The starting design is a nanobody modelled against a DAGKc domain-containing protein from flowering plants (Mesangiospermae). All structures and changes in binding here come from prediction, not measurement.

Target sequence: MEQQPISSQVKINKTQTTLTLTTTDGKLRWNDGSRERCITIEREVLGFGIEEKEGFLVRVKALVEKESGSCIIRGGGIDKGGGKGIRKREDFLFQFFDEDSFKIFCQKFREFLDSLDRPKRLLVIVNPFGGKRIALKIYNDEVKPLLDAADIEYTMQETQYQLHAKEIVRSLDLSRYDGVVCVSGDGILVEVVNGLLERKDWDTAIKMPLGIVLAGLLLY

Starting nanobody: QVQLQESGGGLVQAGGSLRLSCAASGSTSGIVIMGWYRQAPGKLRELVAAISRSGGTFYADSVKGRFTISRDNAKNTVYLQMNSLKAEDTAVYYCNALDRRGWWVSFYWGQGTQVTVSS

Co-folded model of the target and the binder:
């Protein structure tokens, strides 16, 4: 099916502008009064919501790469070549002027976000003693807010002793989760892999998506 | 994609030594942990040793003091030096790499190399 851009007149930060959703390249574009803004939905949008009490208001929850002024395609991902990347948590509030434009935009934006096949249910395993003992702070300050903004369902479980993460995943009901995220330390990841391999269904279990947030991480 | 190629397995007398090598190729910049697992017939695959990009090492209790894992980052190669080999070390040894892209980790496995320790 050929896809066409969806454009609507909106107000953002007291500036009236055109907001354009282009599903062919996955971009959201508008002019902020001084320059053309462009964010890549797959990389920079966590989710969106509707502020019902303020009419046709859409809040786009984003994690924006700092100082990007164009929609030029870069290499994949956020590979910083061993250096630090900077992303900024930012909400964009778009006020639509008419109901039809608002409904069409929300429908198409939701459809595009759903097409990204993002994980929806995660187990987050936190080792409070790992990562120079800051793992709970990382979880509370960085991981949890991002998962909430992305509308990801998650269960958090703290490890209580060495090898506890291994025990958790050895008995894990894989049908309940789309992935496992480890908060902090190389050791917790090794424990998780070892536990998955000890399962009778190990050859299916090791296909479970695994994520890791390392102590001292500078990246989102 | 990451491809892993093991080498160095073979037949060795008890008390002897072998050095396993595993070279990673492809898109390797995201690899955060490489290591060795082993599987004897009828048994589950078990961790032998792992090494993180930062140099942290992990060993199974059964091999501590006898095996040493090391990494050559320039060659994207991990080595397992196996000393004082015992009959119970007989297994297929699999190289493993954990490749991180963003938050997510993908598992890559080599095809395995046989280590046989004769008494």
């Amino acid at each position: 099916m050929e896809q066409q851009p969806i454009s609507s007149q909106v107000k953002i930060n007291k500036t009236q502008t055109t907001l354009t959703l282009t599903t062919t390249d996955g971009k959201l574009r508008w002019n902020d009064g001084s320059r053309e803004r462009c964010i890549t939905i797959e990389r920079e949008v966590l989710g969106f919501g509707i502020e019902e009490k303020e009419g046709f208001l859409v809040r786009v929850k984003a994690l924006v790469e700092k100082e990007s002024g164009s929609c030029i395609i870069r290499g994949g991902g956020i590979d910083k070549g061993g250096g630090k990347g900077i992303r900024k948590r930012e909400d964009f509030l778009f006020q639509f002027f008419d109901e039809d434009s608002f409904k069409i935009f929300c429908q198409k934006f939701r459809e595009f976000l759903d097409s990204l096949d993002r994980p929806k249910r995660l187990l987050v395993i936190v080792n409070p003693f790992g990562g120079k003992r800051i793992a709970l702070k990382i979880y509370n300050d960085e991981v949890k807010p991002l998962l909430d903004a992305a509308d990801i369902e998650y269960t958090m479980q703290e490890t209580q002793y060495q090898l506890h993460a291994k025990e958790i995943v050895r008995s894990l009901d894989l049908s309940r989760y789309d992935g496992v995220v480890c908060v902090s330390g190389d050791g917790i990841l090794v424990e998780v892999v070892n536990g998955l391999l000890e399962r009778k269904d190990w050859d299916t279990a090791i296909k479970m998506p695994l994520g890791i947030v390392l102590a001292g991480l500078l990246l989102y | 994609q990451v491809q892993l190629q093991e080498s160095g397995g073979g037949l060795v007398q008890a008390g002897g030594s072998l050095r396993l090598s595993c070279a990673a190729s492809g898109s390797t910049s995201g690899i955060v942990i490489m290591g060795w697992y082993r599987q004897a017939p009828g048994k589950l695959r078990e961790l032998v040793a792992a090494i993180s990009r930062s140099g942290g090492t992990f060993y199974a209790d059964s091999v501590k003091g006898r095996f040493t894992i090391s990494r050559d980052n320039a060659k994207n190669t991990v080595y397992l030096q196996m000393n004082s080999l015992k009959a119970e070390d007989t297994a297929v040894y699999y190289c493993n790499a954990l490749d991180r892209r963003g938050w997510w980790v993908s598992f890559y496995w080599g095809q395995g190399t046989q280590v046989t320790v004769s008494s």

Numbering runs sequentially along each chain. The binder's CDR3 lies along a target strand, with backbone hydrogen bonds from Trp103 to target Ile212 and from Val105 to target Leu210. Binder Ile33, Phe58 and several framework residues cover the target's helical stretch from Asp186 to Glu198.

Q: The first candidate has arginine in place of Gly56, glutamate in place of Arg101 and isoleucine in place of Val105. Only Val105 has steady contacts, with target Leu210 and Gly211. Is it a worse binder than the start?

A: No, it is predicted to bind better and becomes the parent sequence, the basis for further mutations. Ile105 keeps the backbone bond and reaches target Leu189 and Ile212, while Arg56 and Glu101 only graze the target. The larger hydrophobic side chain may help, though its effect is not isolated.

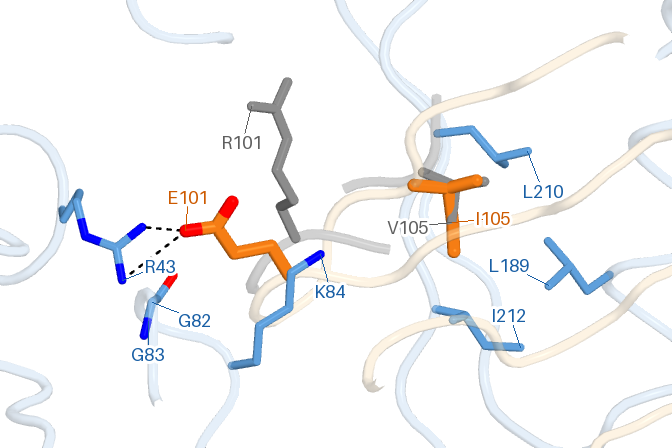
Isoleucine in place of Val105 and glutamate in place of Arg101 (old side chains gray, new orange), with target Arg43, Leu189 and Ile212 in blue. These views use one predicted model apiece and draw its polar contacts as dashes; some don't hold up in repeat predictions, and the text doesn't count them.

Q: In CDR3, Arg100 meets target Ile212 and Leu217, Glu101 grazes target Arg43, and Phe107 covers target Val193, Ile206 and Leu210. Could leucine in place of Arg100, aspartate in place of Glu101 and leucine in place of Phe107 tighten the hold?

A: No, the predicted hold stays similar, and the parent sequence stands. Leu100 meets target Ile212 and Leu214, and Leu107 retains target Val193 and Ile206, suggesting an even trade.

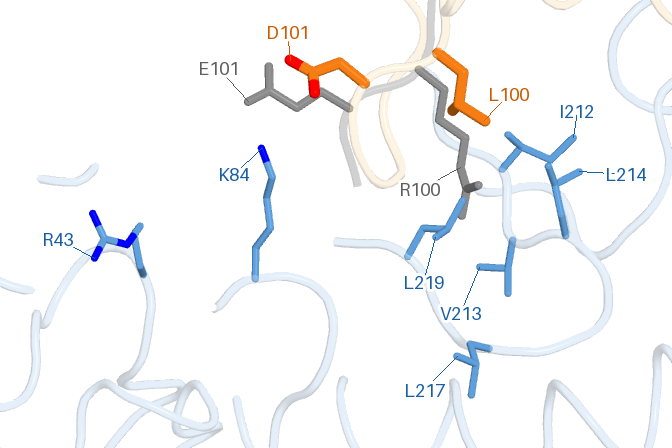
Leucine in place of Arg100 and aspartate in place of Glu101, with target Arg43 and Ile212.

Q: CDR1's Gly30 has no steady contact. In CDR2, Ser52 hydrogen-bonds to target Asp186, and Phe58 covers target Asp186, Gly187 and Val190. Do glutamine in place of Gly30, histidine in place of Ser52 and serine in place of Phe58 destabilize association?

A: Yes, predicted association is far less stable. No reliable pose emerges, so contacts cannot explain why.

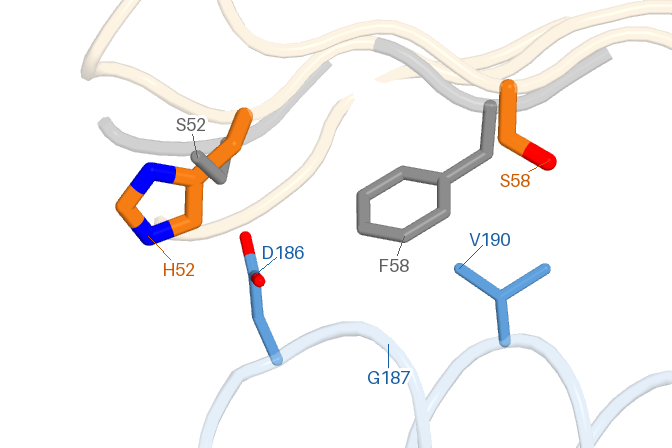
Histidine in place of Ser52 and serine in place of Phe58, with target Asp186 and Val190.

Q: CDR2's Arg53 lacks steady contacts, Trp103 reaches target Leu146, Leu147, Val181 and Val213, and Phe107 sits as before. With lysine in place of Arg53, isoleucine in place of Trp103 and leucine in place of Phe107, is binding up, down or flat?

A: Up, by prediction, making this the parent sequence. Ile103 keeps only its backbone bond, and Leu107 only target Ile206. Binder Leu47 gains a backbone hydrogen bond to target Asn194, and binder Leu98 reaches target Val193. Smaller side chains may let the binder settle against the helix.

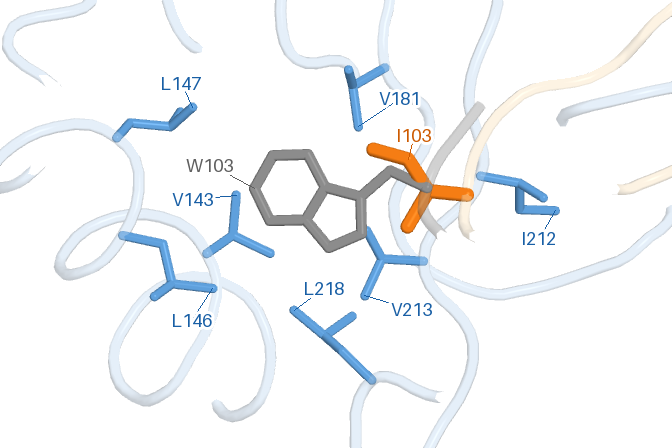
Isoleucine in place of Trp103, with target Leu146, Val181 and Ile212.

Q: Phe58 still covers the helix, Arg100 now skims target Ile212 and Leu214, and Glu101 has no steady partner. Is binding worse with threonine in place of Phe58, alanine in place of Arg100 and aspartate in place of Glu101?

A: Yes, predicted binding is worse. Thr58 only brushes target Val190, and Ala100 and Asp101 hold nothing. Thinning two contact patches together may be the cost.

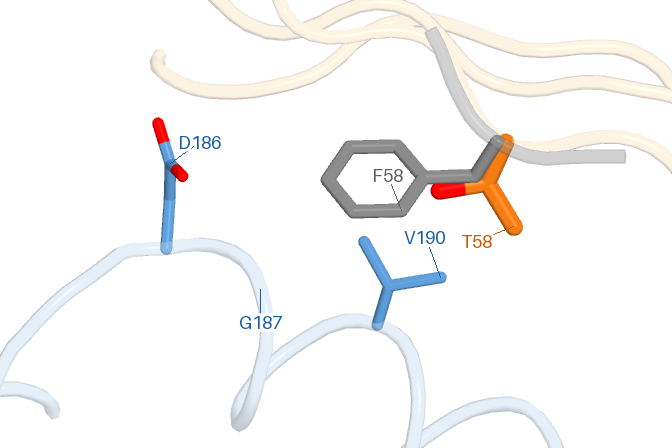
Threonine in place of Phe58, with target Asp186, Gly187 and Val190.

Q: CDR3's Trp104 nestles among target Pro119, Val181, Pro209, Leu210 and Gly211. Could leucine in place of Trp104, with leucine in place of Phe58 and histidine in place of Glu101, give a tighter hold?

A: No, the modelled hold is far looser. Leu104 barely reaches target Leu210 and Gly211, Leu58 keeps only target Val190, and binder Leu47 and Ser52 lose their hydrogen bonds. Leucine probably cannot fill the space occupied by tryptophan's broad ring.

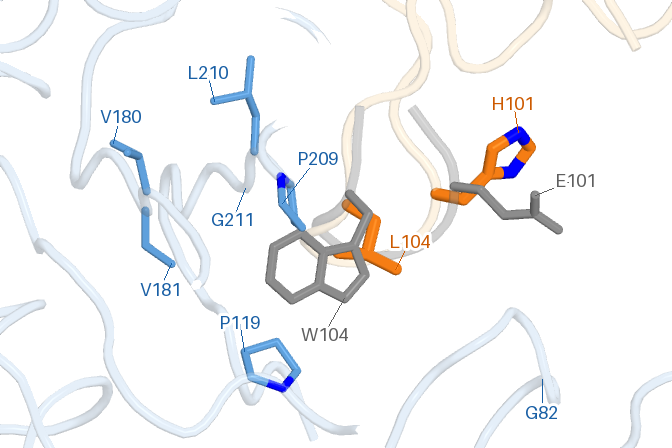
Leucine in place of Trp104 and histidine in place of Glu101, with target Pro119, Val181 and Pro209.

Q: CDR2's Ala50 lightly touches target Val190. Do isoleucine in place of Ala50, aspartate in place of the unengaged Glu101 and phenylalanine in place of the nestled Trp104 make association less stable?

A: Yes, far less stable in the prediction, with no dependable pose to inspect. Losing Trp104 is again a suspect, but crowding at position 50 is also possible.

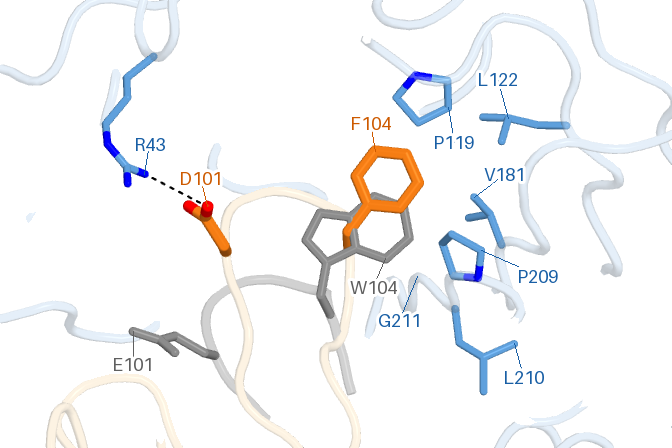
Phenylalanine in place of Trp104 and aspartate in place of Glu101, with target Arg43, Pro119 and Pro209.

Q: CDR1's Ile33 rests on target Leu189 and Val190, Arg56 skims target Asp186 and Gly187, and Gly102 lacks a partner. Is binding up, down or flat with histidine in place of Ile33, serine in place of Arg56 and methionine in place of Gly102?

A: Sharply down, as computed, and the pose shifts. His33 meets target Ile78, while Met102 lies along target Arg43 to Leu46 and makes a backbone hydrogen bond with target Arg87. Polar histidine may suit the hydrophobic helix poorly, though the shift obscures individual effects.

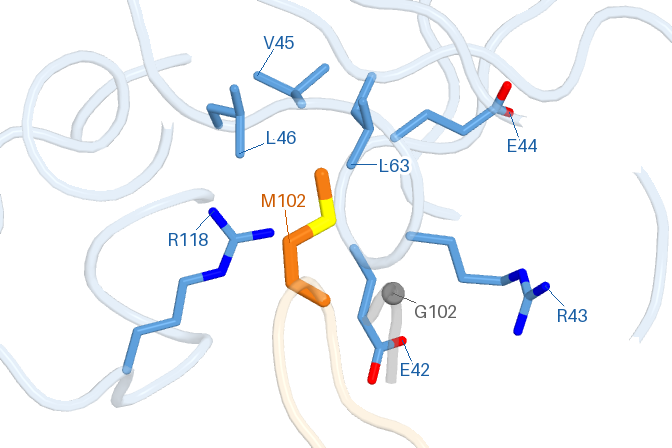
Methionine in place of Gly102, with target Arg43 to Leu46 and the old binder overlaid on the candidate's pose.

Q: Ser29 and Glu101 lack steady contacts, while Phe58 covers the helix. Is the candidate with alanine in place of Ser29, glutamate in place of Phe58 and lysine in place of Glu101 a worse binder?

A: No, it is predicted to bind about the same. Glu58 barely meets target Val190, and binder Leu47 and Ser52 lose hydrogen bonds. A new salt bridge from Arg56 to target Asp186 and a hydrogen bond from binder Tyr37 to target Asn194 may compensate.

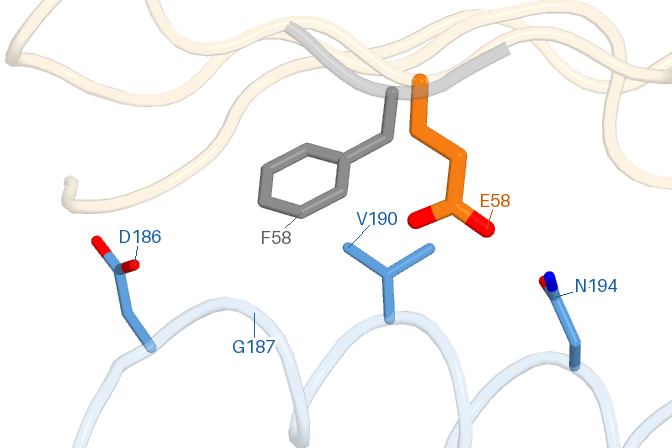
Glutamate in place of Phe58, with target Asp186, Val190 and Asn194.

Q: Could aspartate in place of the helix-covering Phe58, glutamate in place of the strand-skimming Arg100 and aspartate in place of Glu101 tighten the hold?

A: No, the predicted hold is looser. All three new side chains make only glancing contacts. Arg56 again bridges to target Asp186, but here that apparently fails to offset the lost packing.

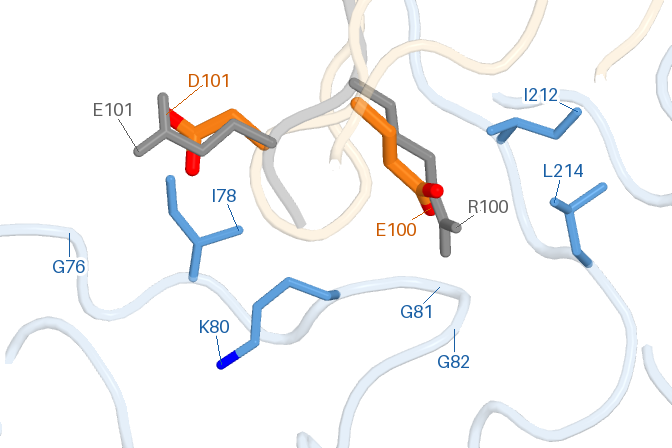
Glutamate in place of Arg100 and aspartate in place of Glu101, with target Ile78, Gly81 and Ile212.

Q: CDR3's Leu98 rests on target Leu189 and Val193, while Arg100 touches lightly and Gly102 is unengaged. Do methionine in place of Leu98, leucine in place of Arg100 and aspartate in place of Gly102 destabilize association?

A: No, predicted association becomes more stable, and this is the new parent sequence. Met98 keeps both partners, Leu100 sits against target Ile212, and Asp102 brushes target Gly82. Binder Tyr37 also reaches target Val193. Better hydrophobic fit is plausible, though Leu100 brought no gain alongside other mutations earlier.

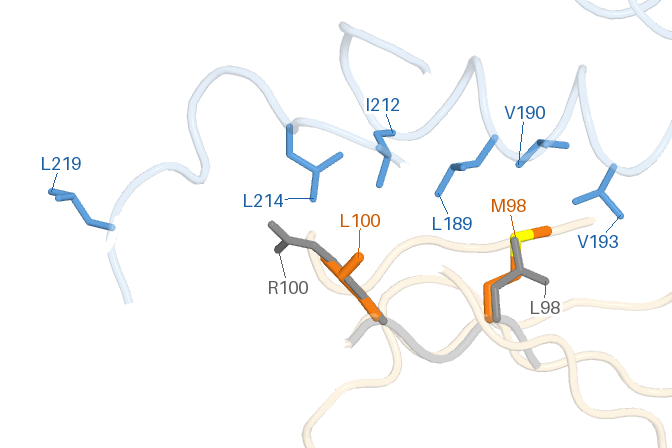
Methionine in place of Leu98 and leucine in place of Arg100, with target Leu189, Val193 and Ile212.

Q: Met98 and Asp102 sit as just described, and Ser106 has no steady partner. With tryptophan in place of Met98, glutamate in place of Asp102 and threonine in place of Ser106, is binding up, down or flat?

A: Down, in the prediction. Trp98 adds target Val190 and Glu102 forms salt bridges with target Arg43 and Arg87, but binder Ile33 loses its helix contacts. The bulky ring may displace it.

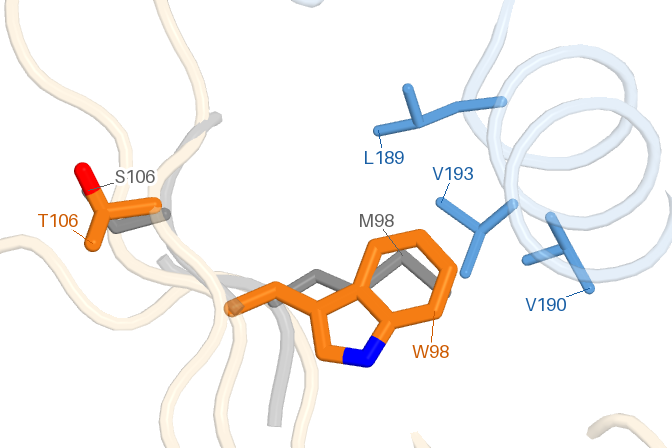
Tryptophan in place of Met98 and threonine in place of Ser106, with target Leu189, Val190 and Val193.

Q: Ser52 hydrogen-bonds to target Asp186, Met98 lies on the helix, and Ile103 contributes only its backbone bond. Is binding worse with lysine in place of Ser52, tyrosine in place of Met98 and methionine in place of Ile103?

A: Yes, computed binding is worse. Lys52 forms a salt bridge with target Asp186, Tyr98 adds target Val190, and Met103 reaches target Val181. Yet binder Ile33 and Tyr37 lose packing, again suggesting that a ring at 98 crowds its neighbors.

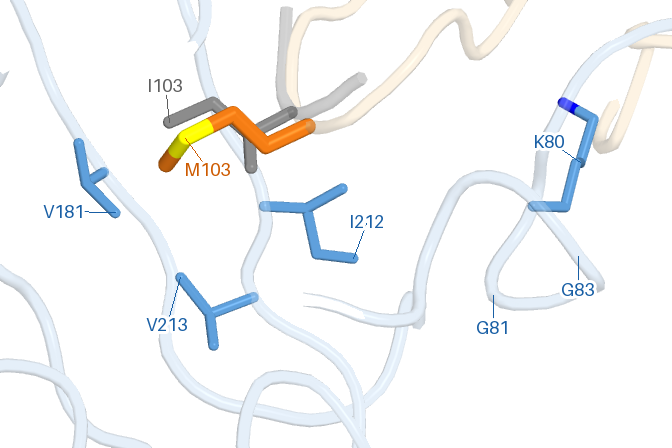
Methionine in place of Ile103, with target Val181 and Ile212.

Q: Ile105 touches target Leu189, Leu210 and Ile212. Could leucine in place of Ile105, valine in place of the helix-bound Met98 and tyrosine in place of the free Glu101 tighten the hold?

A: No, the predicted hold is much looser. Leu105 keeps those contacts and Tyr101 hydrogen-bonds to target Arg43, but Val98 loses target Val193 and scarcely reaches Leu189. Valine is probably too short.

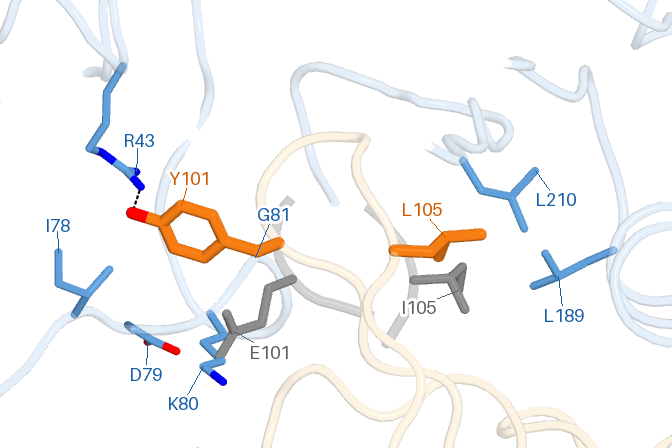
Leucine in place of Ile105 and tyrosine in place of Glu101, with target Arg43, Leu189 and Leu210.

Q: Ser52 bonds to target Asp186, and Phe58 now covers target Gly187 and Val190. Do alanine in place of Ser52, threonine in place of Phe58 and threonine in place of the unengaged Ser106 destabilize association?

A: No, predicted stability is about the same. Ala52 grazes target Asp186, while Thr58 and Met98 both meet target Val190. The serine's bond and the aromatic ring appear dispensable here.

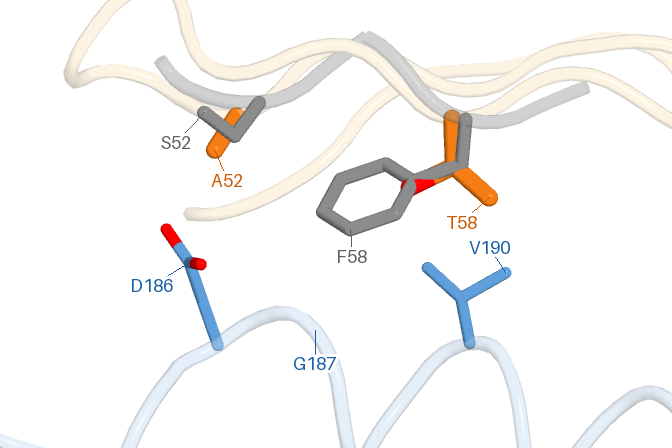
Threonine in place of Phe58 and alanine in place of Ser52, with target Asp186 and Val190.

Q: CDR1's Val32 brushes target Leu189, and Leu100 rests on target Ile212. Is binding up, down or flat with isoleucine in place of Val32, threonine in place of Phe58 and arginine in place of Leu100?

A: Flat, as modelled. Ile32 stays peripheral, Thr58 has no steady contact, and Arg100 leans on target Leu214, its long hydrocarbon stem perhaps substituting for leucine.

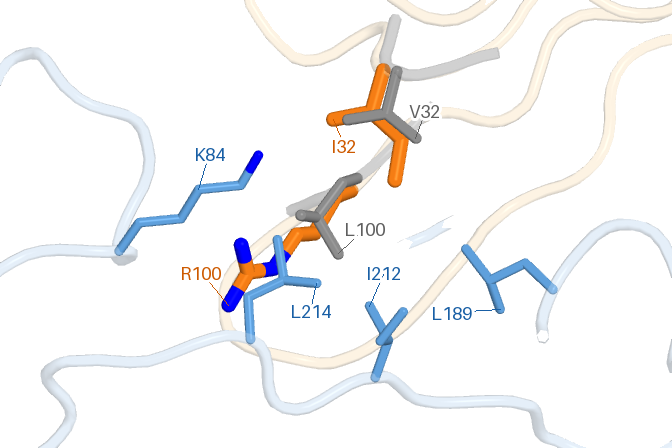
Arginine in place of Leu100 and isoleucine in place of Val32, with target Leu189, Ile212 and Leu214.

Q: Leu100 meets target Ile212, Glu101 is free, and Asp102 grazes target Gly82. Is binding worse with glutamate in place of Leu100, aspartate in place of Glu101 and glutamate in place of Asp102?

A: No, predicted binding is similar. Glu102 forms salt bridges with target Arg43 and Arg87, possibly offset by repulsion from target Glu65 and by Glu100's slighter contact with Ile212.

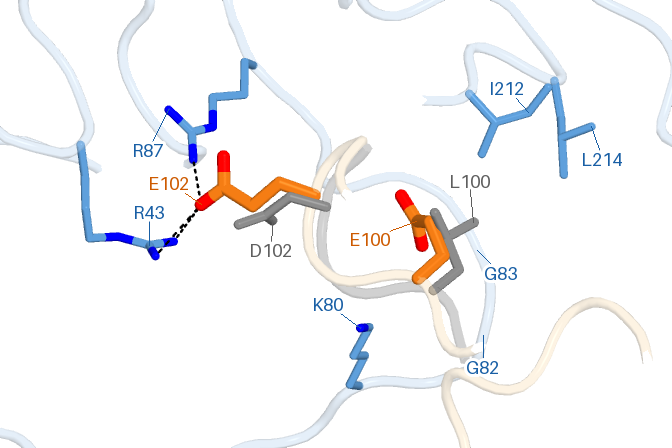
Glutamate in place of both Asp102 and Leu100, with target Arg43, Arg87 and Ile212.

Q: Val32 skims target Leu189, Ser52 bonds to target Asp186, and Ser54 lacks a partner. Could isoleucine in place of Val32, alanine in place of Ser52 and glycine in place of Ser54 tighten the hold?

A: No, the computed hold stays similar. Ile32 adds only faint contacts with target Ile212 and Leu214, and Ala52 rests against Asp186, again suggesting that the hydrogen bond is optional.

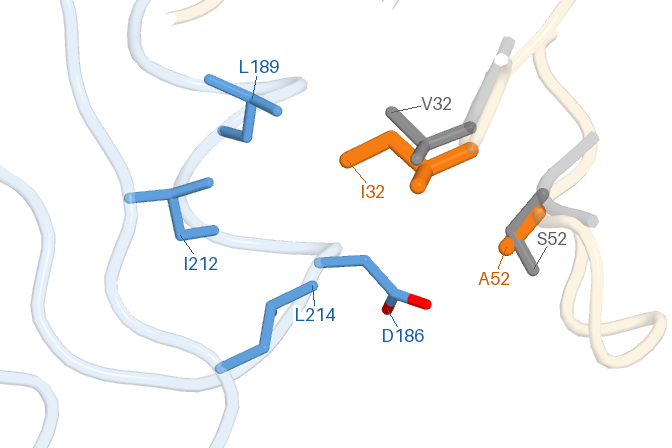
Alanine in place of Ser52 and isoleucine in place of Val32, with target Asp186 and Leu189.

The best design is the parent sequence carrying Lys53, Arg56, Met98, Leu100, Glu101, Asp102, Ile103, Ile105 and Leu107. It is predicted to bind far better than the start, with a confidently modelled interface.

Final nanobody: QVQLQESGGGLVQAGGSLRLSCAASGSTSGIVIMGWYRQAPGKLRELVAAISKSGRTFYADSVKGRFTISRDNAKNTVYLQMNSLKAEDTAVYYCNAMDLEDIWISLYWGQGTQVTVSS

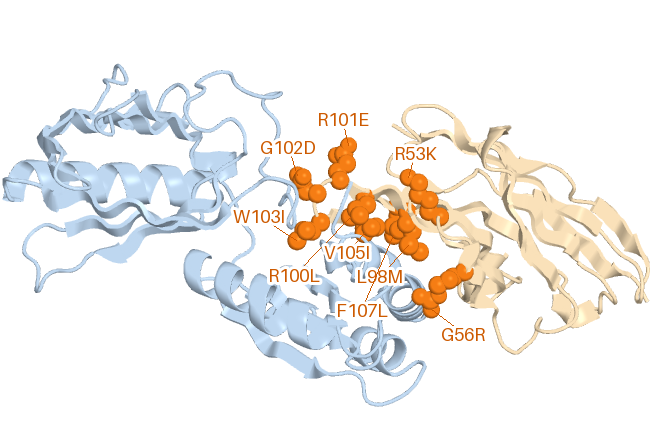
The final complex, target pale blue and binder pale orange, with mutated side chains as orange spheres.

The predictions favor a CDR3 whose backbone at 103 and 105 pairs with target Ile212 and Leu210, with tryptophan at 104, isoleucine at 103 and 105, and leucine at 107. Against the target helix they favor hydrophobic Ile33 and a medium-sized, flexible methionine or leucine at 98, supported by framework Tyr37, Leu44, Leu47 and Trp109. Binder positions 52, 58, 100 and 101 tolerate several side chains depending on their neighbors, and extra salt bridges bring no dependable gain. Because mutations came in groups, the cautions are inferences: avoid shrinking Trp104, putting an aromatic ring or short valine at 98, or making position 33 polar.